The binder covers a mostly helical face of a bacterial tetracyclin repressor-like C-terminal domain, where a strip of leucines and other nonpolar side chains runs between charged residues. It is a 71-residue minibinder that lays two helices along that strip. All structures and binding effects here come from prediction, with nothing measured in the lab.

Target: MSIACKVGGCSSLVQPELVDHVLCLDHFLSDIQERSSSFARQLSADGPAGPLRRAVIQFIMVAAAKIALIGTENPPKEQLLRGRLLNAMLMLAELREHFDKAAASQAGP

Starting binder: SRAALEALKAKVRRLWKRLVRAIRLARESLDEYLAENGPGGPKGREFIAEFELIKARQAELRGHYRRLMAQ

Co-folded model of the target and the binder:
């Protein structure tokens, strides 16, 4: 059974590897680009990364796996770069939280 | 406690090593992207700015790292 892409106006079919996304390949790649930019903006904003951490890690892992599985000969360099920048930004946010906790502990007893 | 401090130092040291590697990998990917696409386009400038922010935040945290490890 073939499933059509969920984007309005799109008549392309969803490849088997993308059934859980309900997107054709073109819209899946666009979605990855859009989500990467959104995560980068959220991580660039000053704030705790706790709730965002799981979403970013899952996004990086799933996007990389799906792109490889679809069989593009090379992963898009832009998406690899986006993933590595997001990972580094997330790690900085996590380390900041540890340092903030350590500083608070030193302010007391 | 001293045990809690040493546990924190060990955890942070491990995370710091992973951060250094993550930044190196991001730099390599940035260099590859720019070699293919040029640094002057809006995406290239955005990626450069994001990487520079990462480096600036790392530099800020390096002082905190050194102070924690010196305890």
């Amino acid at each position: 059974m073939s499933i059509a892409c969920k984007v309005g106006g799109c008549s392309s079919l969803v490849q088997p590897e993308l059934v859980d996304h309900v997107l054709c390949l073109d819209h899946f790649l666009s979605d990855i680009q859009e989500r990467s930019s959104s995560f980068a903006r959220q991580l660039s904003a000053d704030g705790p990364a706790g709730p965002l951490r799981r979403a970013v890690i899952q996004f990086i892992m799933v996007a990389a796996a799906k792109i490889a599985l679809i069989g593009t000969e090379n992963p898009p360099k832009e998406q690899l770069l986006r993933g590595r920048l997001l990972n580094a930004m997330l790690m900085l946010a996590e380390l900041r939280e540890h340092f903030d906790k350590a500083a608070a502990s030193q302010a007391g007893p | 406690s001293r045990a809690a401090l040493e546990a924190l130092k060990a955890k942070v040291r491990r995370l710091w090593k992973r951060l250094v590697r993550a930044i190196r990998l991001a730099r390599e990917s940035l260099d590859e992207y720019l070699a293919e696409n040029g640094p002057g386009g809006p995406k290239g400038r955005e990626f450069i700015a994001e990487f520079e922010l990462i480096k600036a935040r790392q530099a800020e945290l390096r002082g905190h790292y050194r102070r924690l490890m010196a305890q």

Mutations are always in the binder. The baseline is the best design so far, beginning with the starting binder.

## Variant 1

Carrying K11F, I54V and L68F, the binder is predicted to bind far more weakly than the baseline. In the baseline, K11 touches target H98, L68 touches target F99, and I54 nestles among target L85, A88, M89 and L92. Valine might underfill that site, but the variant has no reliable pose to check.

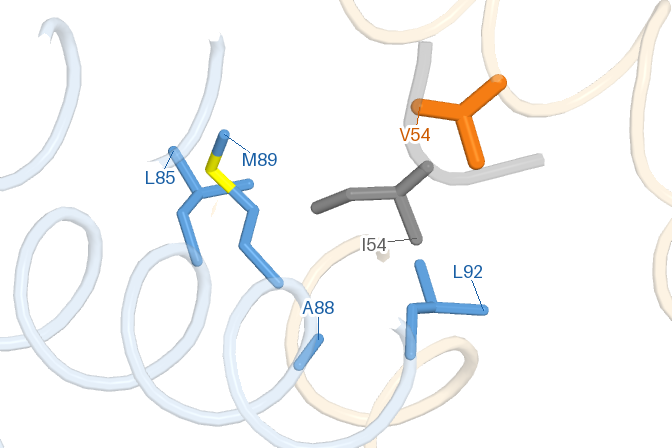
I54V overlaid on the baseline pose near target L85, A88, M89 and L92, with the old side chain gray, the new one orange and target residues blue. In every panel, a dashed line is a polar contact in that particular model; the text follows the consensus of the predictions, so the two can differ.

## Variant 2

The S29K, F51Y, L61M variant is a drop, with much worse predicted binding. Baseline S29 hydrogen-bonds to target R84, F51 rests on target L85, and L61 meets target L92, R96 and F99. Lysine may be repelled by R84, though the uncertain docking leaves that a guess.

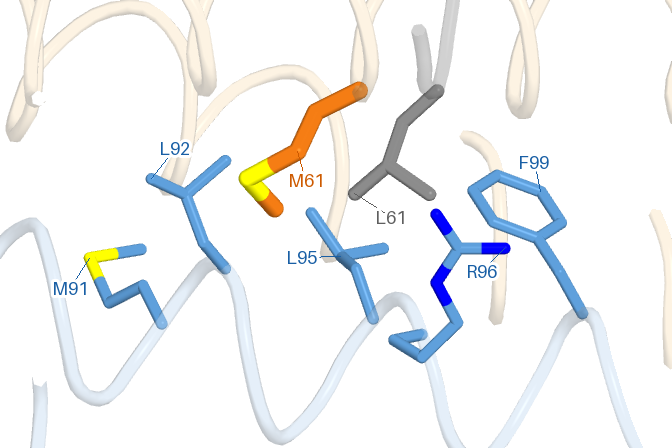
L61M overlaid on the baseline pose near target L92, R96 and F99.

## Variant 3

W16I, K43Y and L61Y together are strongly unfavorable in the prediction. Tyrosine cannot keep K43's salt bridge to target E78, isoleucine offers target L95 less surface than W16, and Y61 may crowd the leucine's site. Again, no dependable pose emerges.

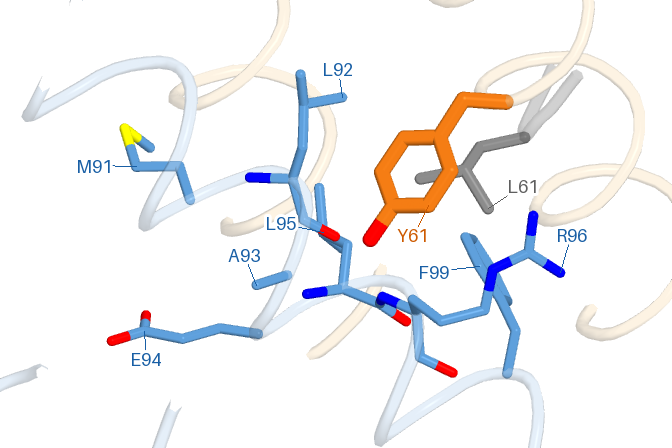
L61Y overlaid on the baseline pose near target L92, L95, R96 and F99.

## Variant 4

With L25E and R57E, the complex is expected to be more stable, and this becomes the baseline. On helix 2, R57 hydrogen-bonds to the backbone of target L43 and S44, whereas E57 pairs with target R96 and lies against V56 and L92. Replacing a positive charge near R96 plausibly helps. E25, on helix 1, keeps its contacts with target R84 but sits near the like-charged target D20. Binder E46 also gains a salt bridge to target K66.

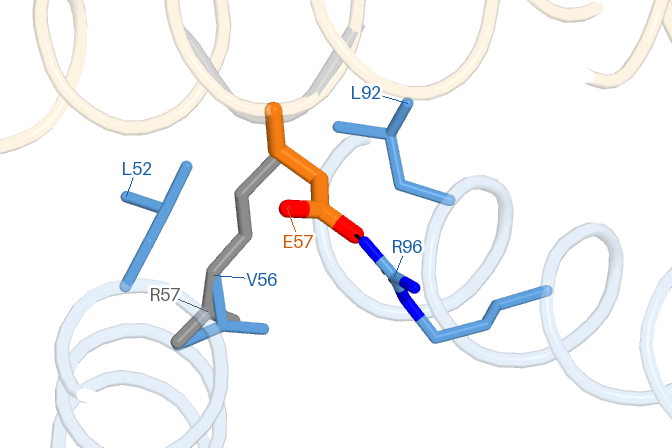
R57E near target V56, L92 and R96, with the old binder overlaid on the new pose.

## Variant 5

Given V12I, S29D and L68F, predicted binding improves, and all three carry forward. I12 adds target L95 to valine's contacts with H98 and F99. D29 turns a hydrogen bond with target R84 into a salt bridge, and F68 reaches target A102 as well as F99. Any of these could contribute. L68F also appears in variant 1, so that loss probably involves its companions.

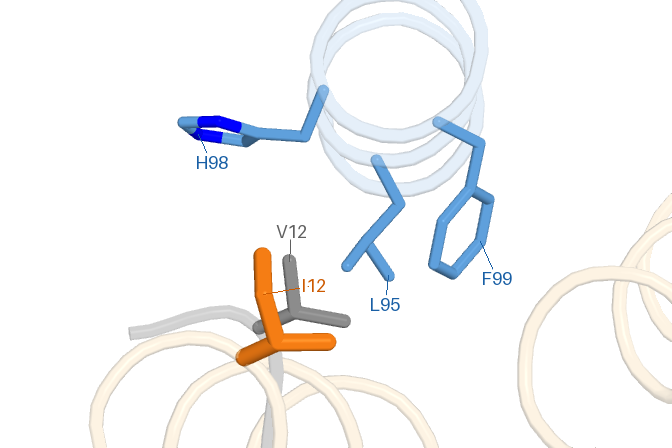
V12I beside target L95, H98 and F99.

## Variant 6

A binder carrying R21N, K43E and F47W has a far weaker modelled interaction. N21 loses the salt bridge to target D20, and E43 puts like charge beside target E78, lysine's former partner. W47 retains target L81, R82 and L85 and adds E78, so the charge changes are the likelier culprits.

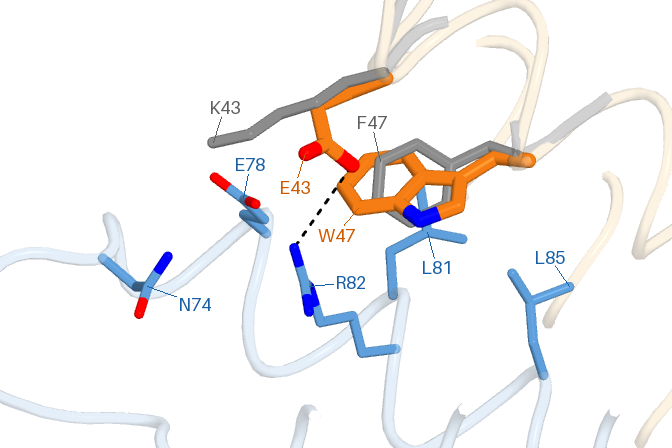
F47W and K43E near target E78, L81, R82 and L85.

## Variant 7

The E36D, L53Q, H64Y variant is predicted to bind worse, so it is dropped. The shorter D36 no longer pairs with target K77. L53 covers target A55, V56, F59 and M89, while polar Q53 keeps only F59, which probably costs hydrophobic burial. Y64 touches target F99 as histidine does.

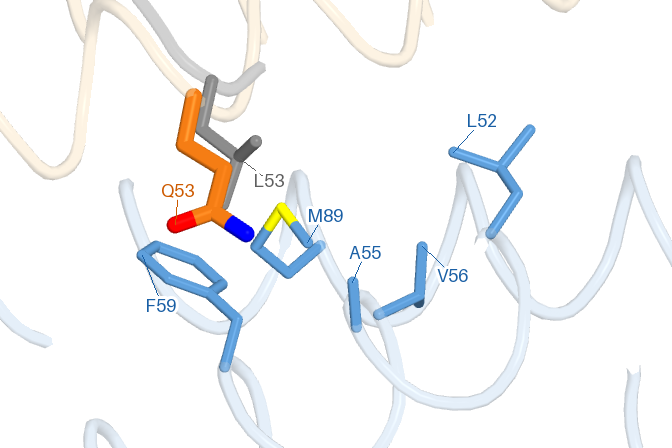
L53Q near target A55, V56, F59 and M89.

## Variant 8

D29A with I54L is computed to be highly unfavorable. A29 touches target L81 and R84 but cannot form aspartate's salt bridge. L54 keeps target L85, A88 and M89, trading F59 for L92. Binder R21 and E46 lose their salt bridges too, suggesting that the damage spreads beyond the mutated sites.

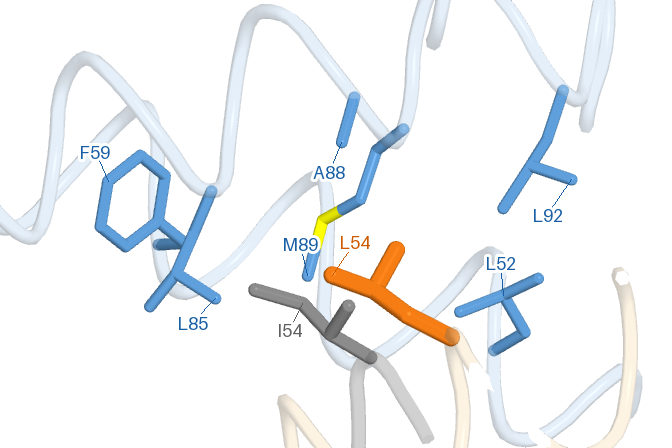
I54L near target F59, L85, A88, M89 and L92.

## Variant 9

If the binder acquires F47K, E50V and L61F, the complex is predicted to be much less stable. K47 gains a salt bridge to target E78, but trades aromatic packing on target R82 for a like-charge encounter. V50 adds target L85 to its F59 contact. F61 loses target L92, perhaps because the ring fits less well than leucine.

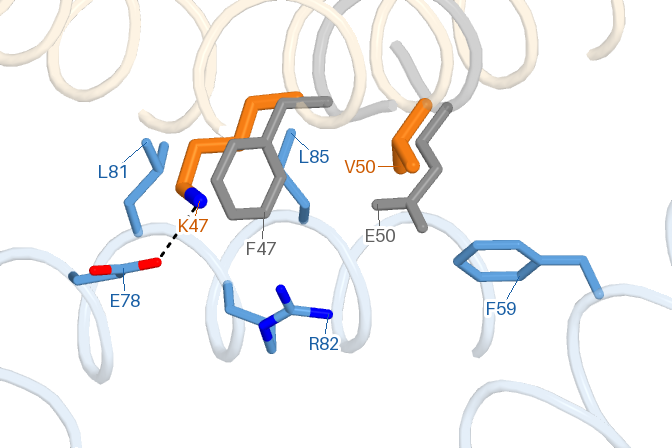
F47K and E50V near target F59, E78, L81, R82 and L85.

## Variant 10

Given E50D and I54K, expected binding is greatly diminished. Baseline E50 and I54 both touch target F59, and I54 also meets L85, A88 and M89. Burying lysine's charge there is probably costly, although the variant cannot be placed with confidence.

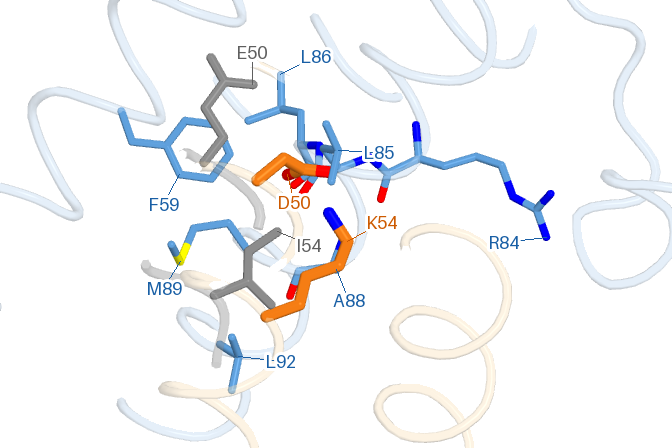
I54K and E50D overlaid on the baseline pose near target F59, L85, A88 and M89.

## Variant 11

Carrying R2A, E36M and E50G, the binder forms a stronger predicted interaction and becomes the baseline. Position 2 has no consistent target contact either way, M36 gives up the salt bridge to target K77, and G50 only grazes target F59. Binder K43 gains a hydrogen bond to the backbone of target E73. Removing a carboxylate beside F59 may help, but the contacts don't really explain the gain.

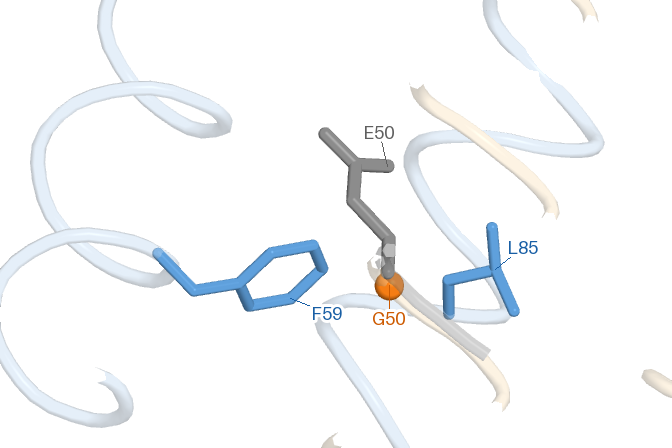
E50G near target F59 and L85.

## Variant 12

The F47I, E57F variant is another drop, predicted to bind far worse. I47 keeps target L81 but loses R82 and L85. F57 touches more of the target, adding A93, yet cannot form a salt bridge with R96. Binder E60 takes over that pairing, apparently without making up the losses.

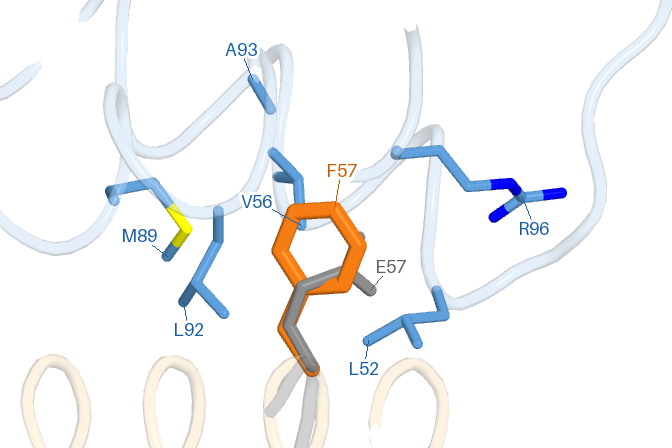
E57F near target V56, M89, L92, A93 and R96.

## Variant 13

L19I, E57I and E60A come out as very unfavorable for modelled binding. I19 keeps leucine's partners, target M91, L92 and L95. I57 loses target V56 and the R96 salt bridge, while A60 leaves target L52 and just brushes L43. Neither position can now balance R96's charge, a plausible cause.

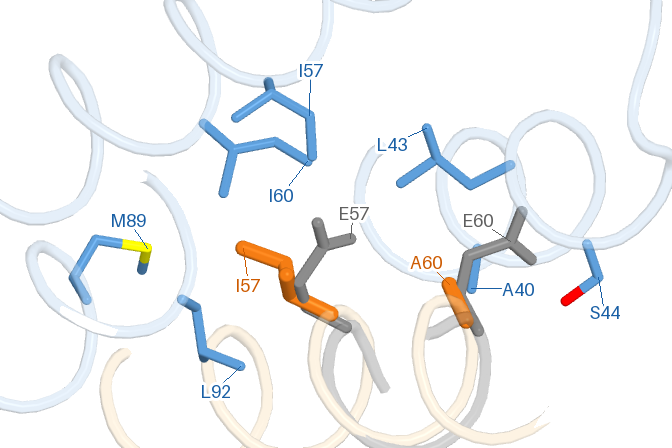
E57I and E60A near target L43, M89 and L92, with the old binder overlaid on the new pose.

## Variant 14

With L15H, L30W and I54F, the complex should be far less stable according to the prediction. Baseline L15 lies on target E94 and L95, L30 on target L81, and I54 in the middle of the nonpolar strip. Three rings may be too bulky here, but there is no trustworthy pose to confirm it.

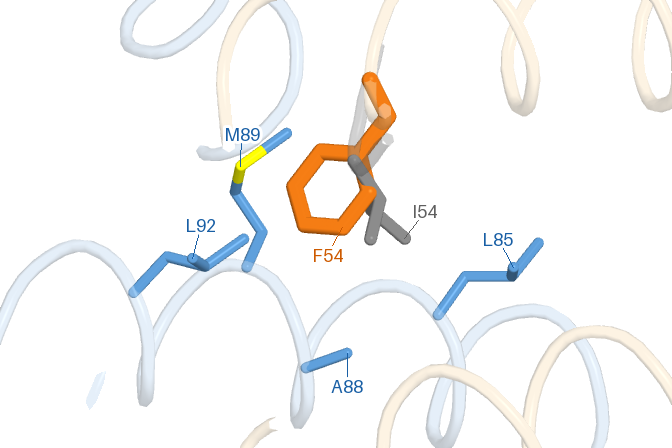
I54F overlaid on the baseline pose near target L85, A88, M89 and L92.

## Variant 15

Given L19W and K43N, predicted binding falls sharply. W19 keeps target M91, L92 and L95 and adds a hydrogen bond to the A88 backbone, though its bulk may disturb the fit: binder I12 loses target L95. N43 reduces lysine's salt bridge with target E78 to a hydrogen bond and loses the E73 backbone contact.

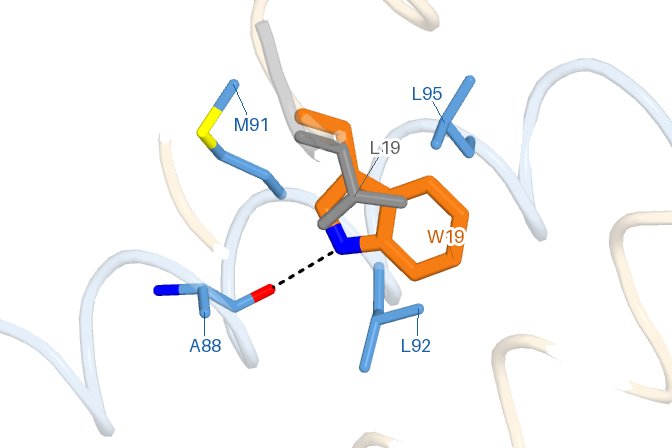
L19W near target A88, M91, L92 and L95.

## Variant 16

Carrying E25Q, F51V and L53F, the binder has a much weaker computed interaction. Q25 removes the like charge near target D20, but only hydrogen-bonds to target R84, where baseline E25 now makes a salt bridge. V51 hardly reaches target L85, and F53 keeps only target M89 of leucine's partners. Lost packing probably contributes.

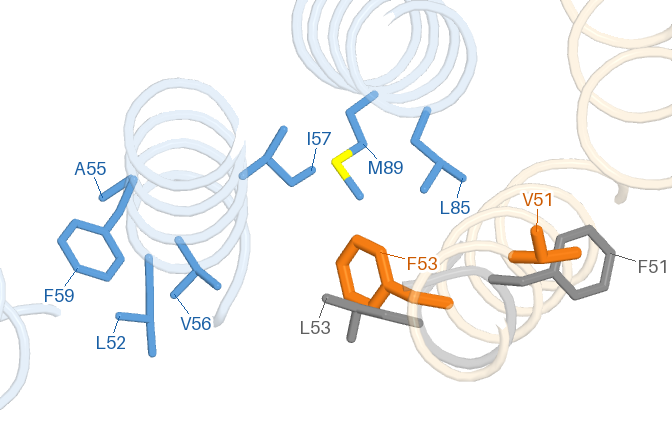
L53F and F51V near target A55, V56, F59, L85 and M89.

## What the target wants

The best design is variant 11, predicted to bind far better than the start. It carries R2A, V12I, L25E, S29D, E36M, E50G, R57E and L68F.

Final binder: SAAALEALKAKIRRLWKRLVRAIREAREDLDEYLAMNGPGGPKGREFIAGFELIKAEQAELRGHYRRFMAQ

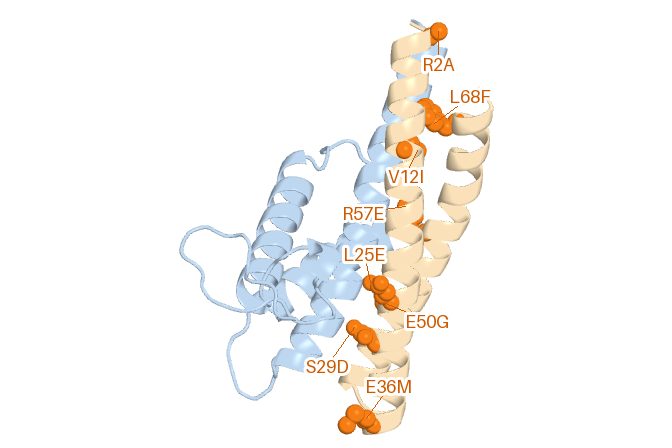
The final complex, with the target pale blue, the binder pale orange and the changed side chains as orange spheres.

Since every variant combines mutations, single-position preferences are inferences. The predictions favor aliphatic binder residues along the nonpolar strip: I12, L15 and L19 around target L95, L53 on target V56 and F59, and I54 and L61 around target L92. They favor aromatics at binder F47 and F51, on target L85, and at F68, on target F99.

Around that core, they favor complementary charges: binder E25 and D29 for target R84, E57 for target R96, E46 for target K66 and R82, K43 for target E78, and R21 for target D20. They disfavor removing the charge at 43 or 57, shrinking the rings at 47 or 51, and putting polar or bulkier residues in the core. Every variant that replaces binder I54 or L61 is predicted to bind far worse, even with conservative substitutions.